The target is a bacterial type II toxin-antitoxin system MqsA family antitoxin.

Target sequence: MECVICKHGTTRSDFVTVTLERDNFIVILKQVPADICQNCGEYYLSESVTAEVLQKAEDAVNKGAEVEIIRYVA

Starting antibody Fv, numbered sequentially along each chain: VH: EVKLQESGGGLVQPGGSLKLSCATSGFLFQFYPMYWVRQTPEKRLEWVAYIGQQGLVIYYPDTVKGRFTISRDNAKNTLYLQMSRLKSEDTAMYYCARYTEKYAIDYWGQGTTVTVSS VL: DIVLTQSPSSLSASLGDTITITCHASQNVDDKLSWYQQKPGNIPKLLIYKASSLHTGVPSRFSGSGSGTGFTLTISSLQPEDIATYYCQQDKTTHVTFGGGTKLEIK

Structure prediction before any mutation:
Amino acid sequence: MECVICKHGTTRSDFVTVTLERDNFIVILKQVPADICQNCGEYYLSESVTAEVLQKAEDAVNKGAEVEIIRYVA
Amino acid sequence: EVKLQESGGGLVQPGGSLKLSCATSGFLFQFYPMYWVRQTPEKRLEWVAYIGQQGLVIYYPDTVKGRFTISRDNAKNTLYLQMSRLKSEDTAMYYCARYTEKYAIDYWGQGTTVTVSS
Amino acid sequence: DIVLTQSPSSLSASLGDTITITCHASQNVDDKLSWYQQKPGNIPKLLIYKASSLHTGVPSRFSGSGSGTGFTLTISSLQPEDIATYYCQQDKTTHVTFGGGTKLEIK
Repeated sequence: MECVICKHGTTRSDFVTVTLERDNFIVILKQVPADICQNCGEYYLSESVTAEVLQKAEDAVNKGAEVEIIRYVA
Repeated sequence: EVKLQESGGGLVQPGGSLKLSCATSGFLFQFYPMYWVRQTPEKRLEWVAYIGQQGLVIYYPDTVKGRFTISRDNAKNTLYLQMSRLKSEDTAMYYCARYTEKYAIDYWGQGTTVTVSS
Repeated sequence: DIVLTQSPSSLSASLGDTITITCHASQNVDDKLSWYQQKPGNIPKLLIYKASSLHTGVPSRFSGSGSGTGFTLTISSLQPEDIATYYCQQDKTTHVTFGGGTKLEIK
């Protein structure tokens, strides 16, 4: 797939680790589906995956976590 | 609600410098490439800087290359534009803008005005 | 750089009309063409992406067509709130460019 970000490479589907830091908490999501450019190394999450990442992070914060490591596909 | 708010514009003499900031909220900033786009007094839209999500990709048009530097701080959800050696033709409203996989800018900030005059 | 030429530069039309605005690219941009609306005193707003796809919340009376070098924005059943300047933008290359704009007035 053509890279949307650098426009010079192709992307491949793979998995990334996402770290979300806010105020007093850190949420690390492992195995998040992403498109990774083979040329520039930038990665992109689809809109639906981004929404899921946000939801999982909010769930962790609502349970009182200060640091939590979550698999995207639990 | 997605919010993009630029600041740091003002009046500056030719040869001067300014640093623009764009505070973002309501979305996961670190997952979006960002643009700075300016609108001249003649209402033309011109791209001036582009940065990928992790800052691994940065592009500038020739008109500003070497004078402008885009950067981002993903932990602070903030985009920056350092402008140096400003010229009268840099006078414009400067927008930060969110880029998407749709090959388009889906959100524009409110803009900050930069005026370069003697 | 890829030059985008919009036609007309301005036009005046009546409520209820259907109008078309064209955007010509100096080189092939595939479908990487978007349209923006900027109402007087406001910021630009995305209407159409990838030549023909309607952005969320945009009324269906807006439509886009074309590929390669020739593109059209069509606005049917003109409404008072459609008074704006319309811009095309290509995103085929890393050096993105905008058209010069088309100012729409309603009689």

Every structure and binding effect described here is a computational prediction, not a measurement.

Once VH Gly55 goes to Asp and VH Tyr59 to Ser, the predicted interaction stays about as strong as in the starting baseline. These CDR-H2 positions lose their hydrogen bonds to target Glu42 and Cys6, respectively. New contacts, from VH Tyr99 to target Lys7 and VL Thr94 to target Cys6, may compensate. Neither edit is kept.

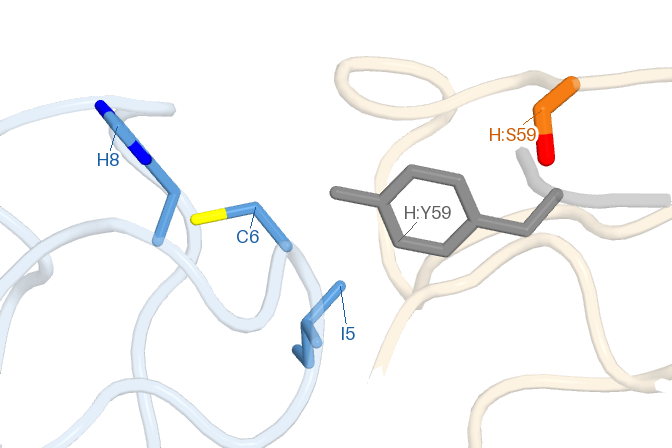
VH Tyr59 to Ser, with the old side chain gray, the new one orange, and target Ile5, Cys6 and His8 blue. Dashes in these pictures mark polar contacts in a single prediction; some don't hold up in repeat predictions, and the text doesn't count them.

With VH Gln54 to Asn, the design is predicted to bind about as strongly as the baseline. The shorter amide keeps the backbone hydrogen bond to target Glu42 and trades packing against target Glu42 and Tyr43 for another hydrogen bond to that glutamate. The exchange appears even, and Gln stays.

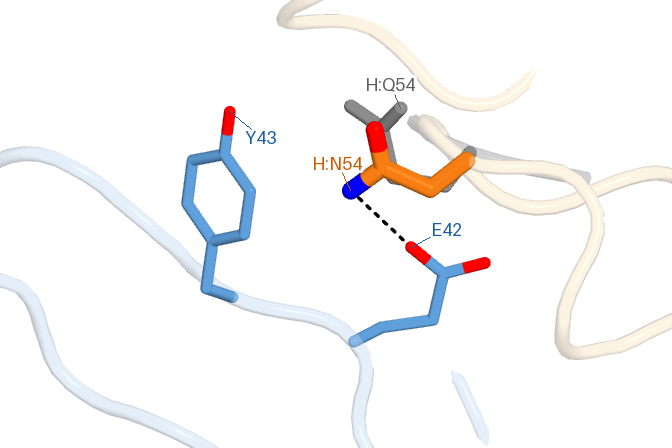
VH Gln54 to Asn beside target Glu42 and Tyr43.

The VL Thr93 to Trp variant is expected to bind about as well as the baseline. This CDR-L3 position hydrogen bonds to target Lys7 through its backbone with either residue, and the indole adds no contact. Thr stays.

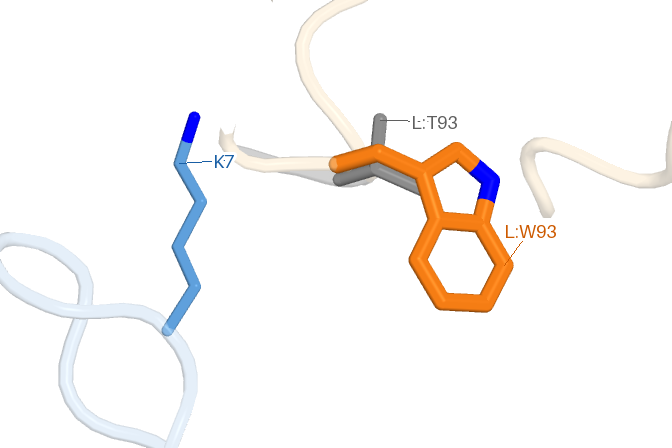
VL Thr93 to Trp beside target Lys7.

Together, VH Gln53 to Pro and VL Lys32 to Glu leave predicted affinity about the same. Proline keeps contact with target Ile5 and rests against Glu42, but gives up hydrogen bonds to target Glu42 and Tyr43. In CDR-L1, the lysine has no lasting contact, while its replacement puts a negative charge near target Glu2, where repulsion could offset any gain. Neither edit is kept.

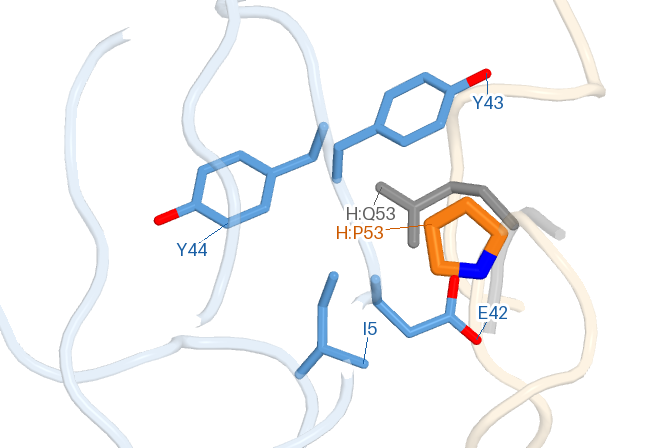
VH Gln53 to Pro among target Ile5, Glu42, Tyr43 and Tyr44.

For VH Phe31 to His with VH Gly52 to Glu, the predicted effect on binding is strongly unfavorable. In the baseline, VH Phe31 lies against hydrophobic target Val18, Tyr43 and Leu45, and VH Gly52 just grazes target Ile5 and Glu42. The variant cannot be placed reliably on the target. A polar ring may suit the patch poorly, or the new glutamate may crowd and repel target Glu42. Both edits are dropped.

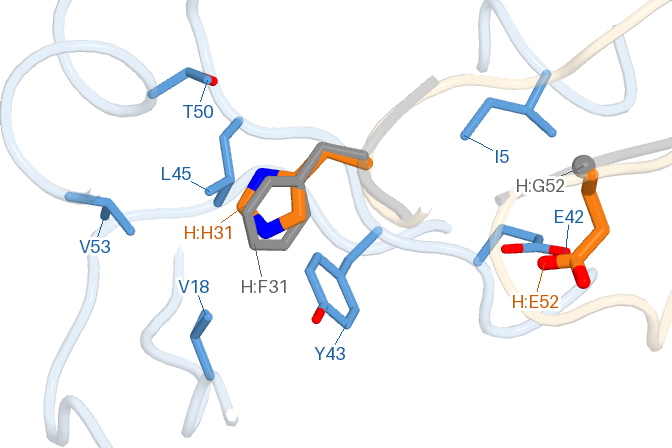
VH Phe31 to His and Gly52 to Glu, laid onto the earlier pose, near target Ile5, Val18, Glu42, Tyr43 and Leu45.

In predicted binding, VH Thr100 to Ser with VH Glu101 to Tyr makes the design superior to the baseline. In CDR-H3, position 100 loses a marginal contact with target Val4, while position 101 still meets target Tyr44. An aromatic ring plausibly suits that neighbor better than a carboxylate, although the edits are not separated. VH Tyr59 also gains packing with target Cys6, and VH Leu28 loses it with target Thr50. Both edits enter the baseline.

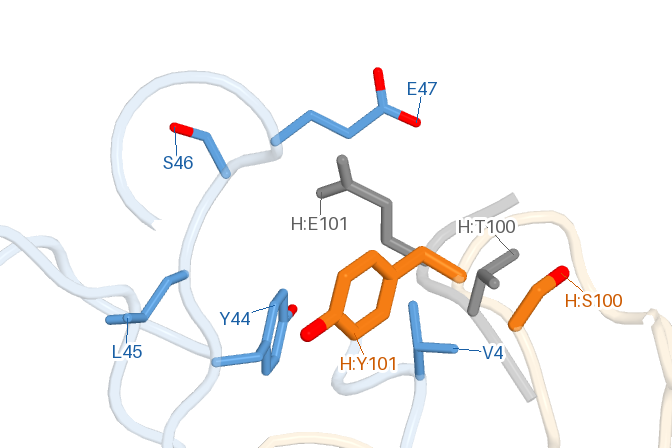
VH Thr100 to Ser and Glu101 to Tyr near target Val4, Tyr44 and Glu47.

Once VH Gln53 to Pro is made on its own, the modelled interaction is strengthened. Proline again gives up hydrogen bonds and sits against target Ile5 and Glu42, and VH Tyr101 now reaches target Val4 and Ile5. The rigid ring may favor a snugger fit. The earlier tie could reflect either the accompanying VL Glu32 or the absence of VH Tyr101. Proline is carried forward.

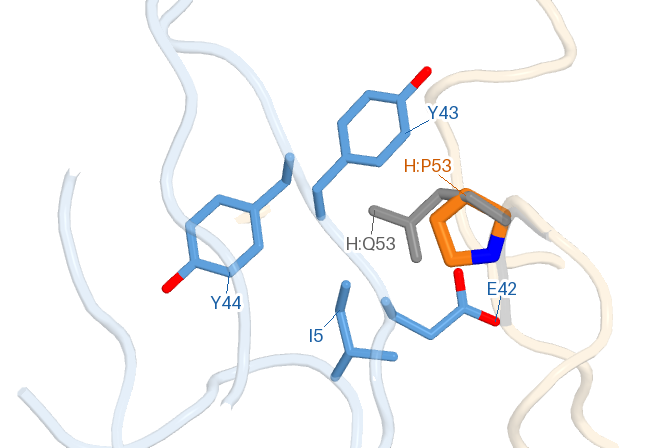
VH Gln53 to Pro with target Ile5, Glu42, Tyr43 and Tyr44.

With VH Gln54 to Asn and VH Tyr99 to Met, the design is computed to bind about as strongly as the baseline. Asparagine again swaps packing for a hydrogen bond to target Glu42. Methionine keeps the contact with target Val4, suggesting that a ring is unnecessary there, while VL Thr94 stops packing against target Lys7. The baseline stands.

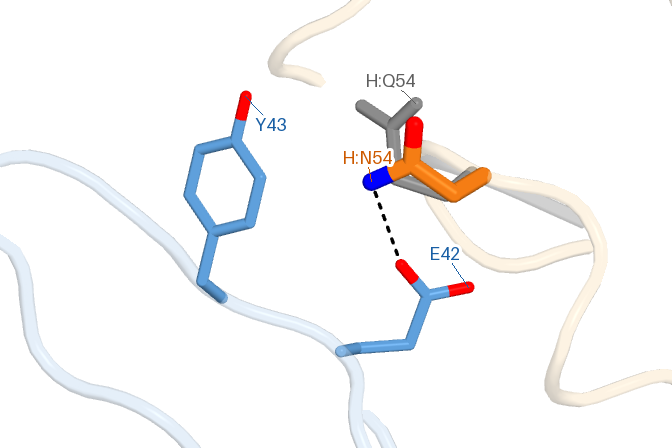
VH Gln54 to Asn next to target Glu42 and Tyr43.

The variant with VH Tyr59 to Met and VH Tyr101 to Leu is expected to bind about as well as the baseline. Position 59 lets go of target Cys6, and position 101 keeps target Tyr44 but not Val4 or Ile5. VL Asp91 loses its salt bridge to target Lys7. New contacts, including VH Pro33 with target Ile5 and VH Tyr99 with target Lys7, may balance these losses. Neither edit is kept.

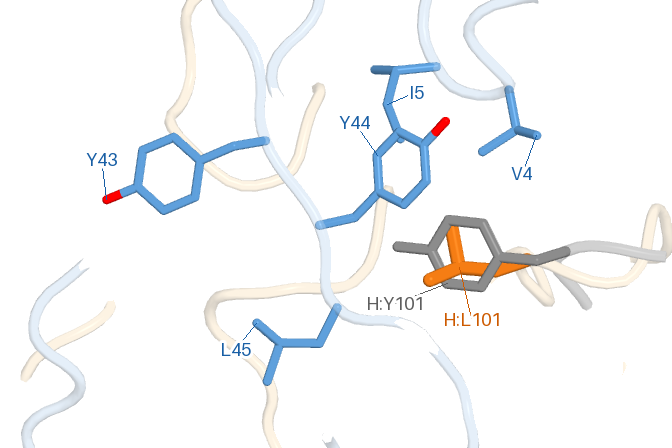
VH Tyr101 to Leu near target Val4, Ile5 and Tyr44.

Combining VH Phe31 to Leu and VH Tyr32 to Asp leaves predicted affinity about level. In CDR-H1, the smaller leucine holds target Tyr43 and Leu45 but misses Val18, and position 32 has no stable contact in either form. Among other shifts, VH Tyr59 loses its hydrogen bond to target Cys6, while VL Thr94 settles against that cysteine. The baseline is unchanged.

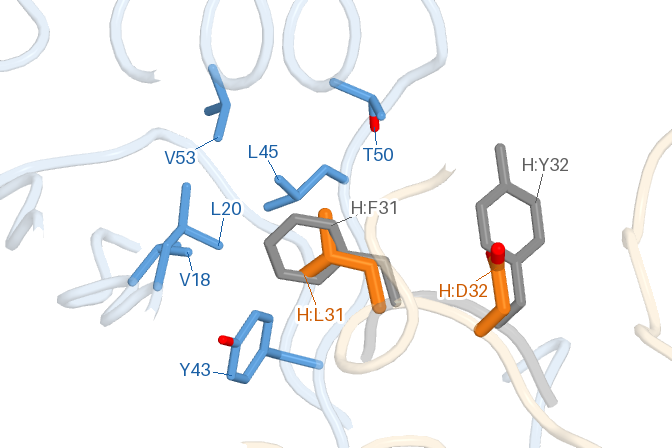
VH Phe31 to Leu and Tyr32 to Asp near target Val18, Tyr43 and Leu45.

For VH Pro53 to Thr, the computed effect on binding is unfavorable. Threonine hydrogen bonds to target Glu42 and the Tyr43 backbone but lacks proline's packing against target Ile5 and Glu42. As with glutamine, polar bonds here seem worth less than proline's shape or rigidity. Pro stays.

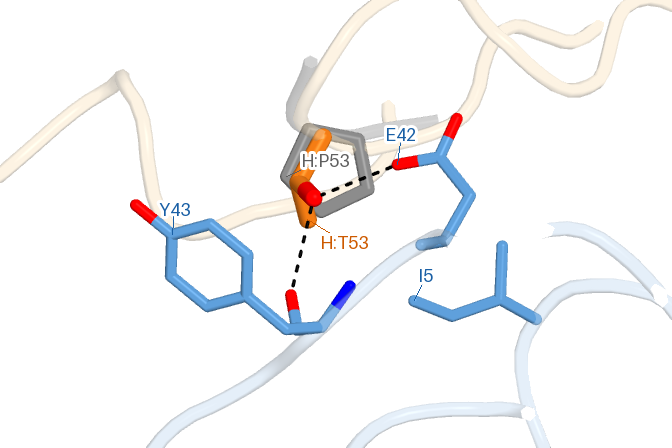
VH Pro53 to Thr beside target Ile5, Glu42 and Tyr43.

In predicted binding, VH Phe31 to Tyr with VH Tyr59 to His makes the design inferior to the baseline. The new tyrosine adds contact with target Val16 and Tyr44, but the histidine leaves target Cys6, as does VH Val57. VH Gln30 also loses its hydrogen bond to the target Thr19 backbone. Since other designs tolerate replacing VH Tyr59, the cost may lie in these wider shifts. Both edits are dropped.

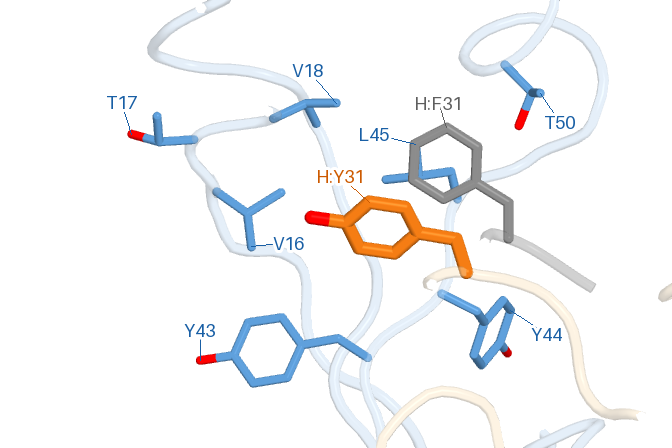
VH Phe31 to Tyr among target Val16, Val18, Tyr43, Tyr44 and Leu45.

Once VH Gln54 goes to Leu and VH Tyr101 to Lys, the predicted interaction is undermined. Leucine reproduces glutamine's contacts. Lysine abandons target Val4, Ile5 and Tyr44 for a hydrogen bond to target Thr50, and neighboring VH Lys102 loses its salt bridge to target Glu47. These CDR-H3 losses are the likelier cause. Neither edit is kept.

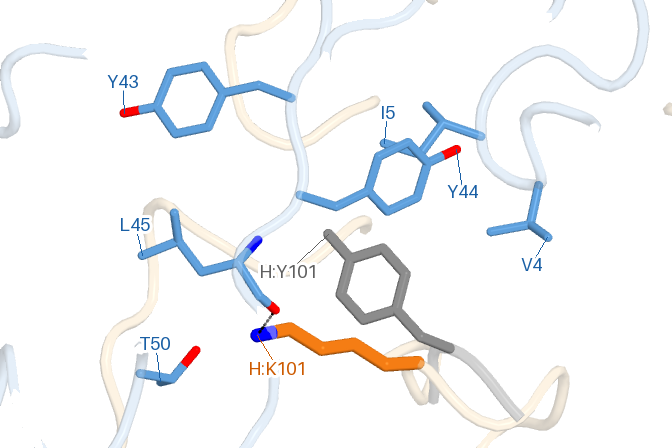
VH Tyr101 to Lys near target Val4, Ile5, Tyr44 and Thr50.

With VH Tyr101 to Val and VL Thr94 to Tyr, the design is predicted to bind more weakly than the baseline. Valine seems too short to reach target Val4, Ile5 or Tyr44. Where VL Thr94 rests against target Lys7 and His8, tyrosine only brushes Cys6 and Lys7, and VL Thr93 loses its hydrogen bond to that lysine. Either edit could be responsible, and both are dropped.

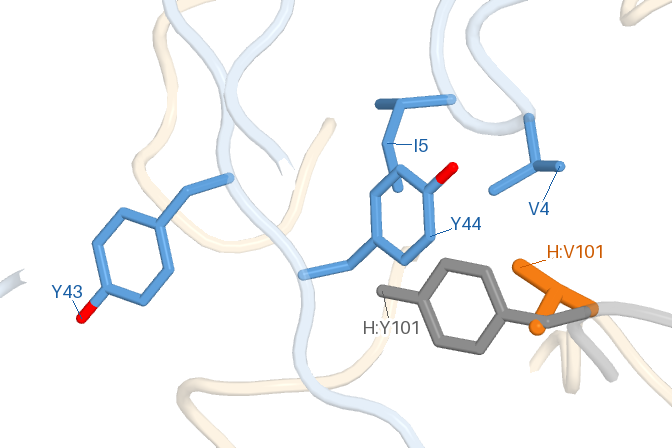
VH Tyr101 to Val near target Val4, Ile5, Tyr43 and Tyr44.

The variant with VH Gly52 to Asn and VL Asp91 to Glu is expected to bind far less tightly than the baseline. No trustworthy bound structure emerges, so its contacts are unknown. Lengthening VL Asp91 could disturb its salt bridge to target Lys7. However, the similarly large drop in the design with VH Glu52 suggests little room for a side chain at that position. The baseline stands.

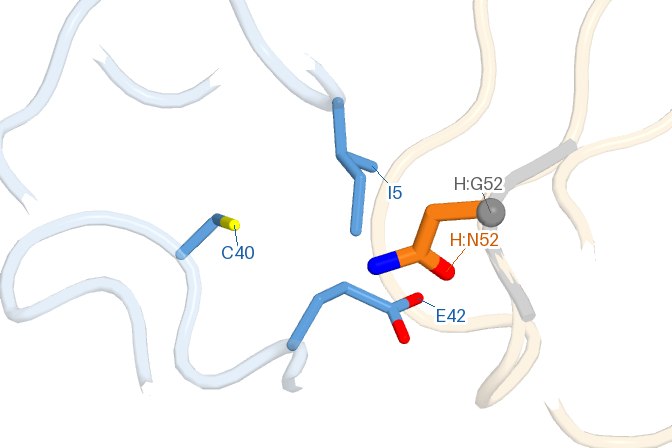
VH Gly52 to Asn, laid onto the earlier pose, beside target Ile5, Cys40 and Glu42.

Pairing VH Pro53 to Ile with VH Leu56 to Trp compromises predicted affinity. Isoleucine keeps target Ile5 but replaces packing against target Glu42 with a backbone hydrogen bond, and tryptophan merely repeats leucine's contacts with target Gly41 and Glu42. VH Tyr101 shifts from target Val4 and Ile5 toward Glu47, perhaps undoing the fit that comes with proline. Both edits are dropped.

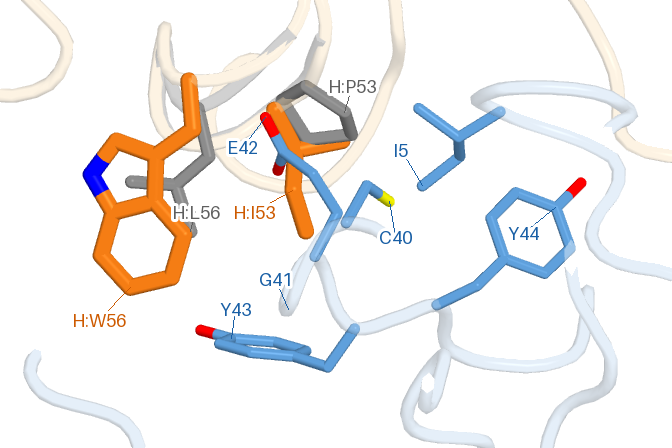
VH Pro53 to Ile and Leu56 to Trp near target Ile5, Gly41 and Glu42.

For VH Phe31 to Leu with VL Val29 to Ile, the predicted effect on binding is favorable. Leucine again keeps target Tyr43 and Leu45 and loses Val18, while VL position 29, in CDR-L1, makes no lasting target contact before or after. The contacts do not explain the gain, and neither edit can be credited alone. Both are kept.

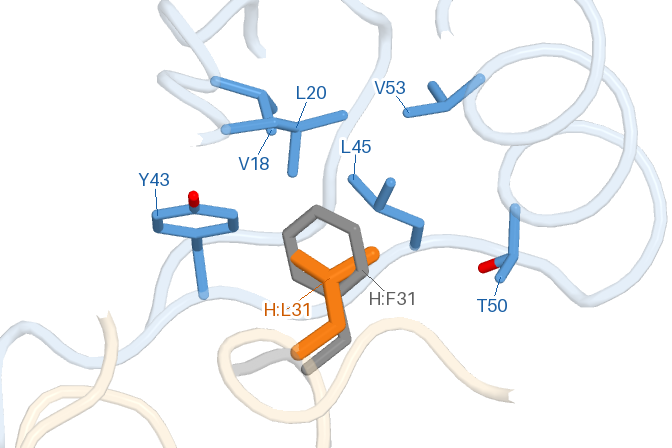
VH Phe31 to Leu among target Val18, Leu20, Tyr43 and Leu45.

The best design carries VH Phe31 to Leu, Gln53 to Pro, Thr100 to Ser and Glu101 to Tyr, plus VL Val29 to Ile. It is predicted to bind far better than the starting Fv.

Final sequence: VH: EVKLQESGGGLVQPGGSLKLSCATSGFLFQLYPMYWVRQTPEKRLEWVAYIGPQGLVIYYPDTVKGRFTISRDNAKNTLYLQMSRLKSEDTAMYYCARYSYKYAIDYWGQGTTVTVSS VL: DIVLTQSPSSLSASLGDTITITCHASQNIDDKLSWYQQKPGNIPKLLIYKASSLHTGVPSRFSGSGSGTGFTLTISSLQPEDIATYYCQQDKTTHVTFGGGTKLEIK

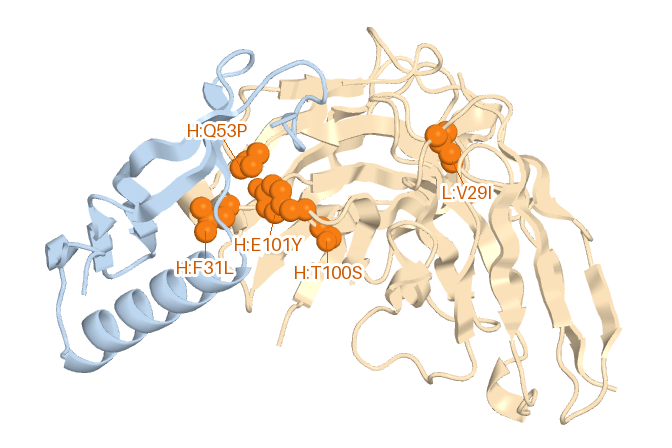
The final complex, with the target pale blue, the binder pale orange and the changed side chains as orange spheres.

The predictions favor nonpolar packing around target Val4, Ile5 and Tyr43 through Leu45. Proline at VH 53 has the clearest support, and VH 101 appears to want a hydrophobic side chain long enough to reach target Tyr44, such as Tyr or Leu. Leu or Phe suits VH 31, near VH Leu28 on target Leu20, Val53 and Leu54. The favored design also retains backbone hydrogen bonds from VH 54 through 56 to target Glu42, and salt bridges from VH Lys102 to target Glu47 and VL Asp91 to target Lys7.

The predictions argue against trading VH Pro53 for extra hydrogen bonds. On the evidence of paired edits, they argue most strongly against replacing VH Gly52, and also against Lys or Val at VH 101 and His or Tyr at VH 31. Added aromatic bulk at VH 56, VL 93 or VL 94 shows no predicted benefit.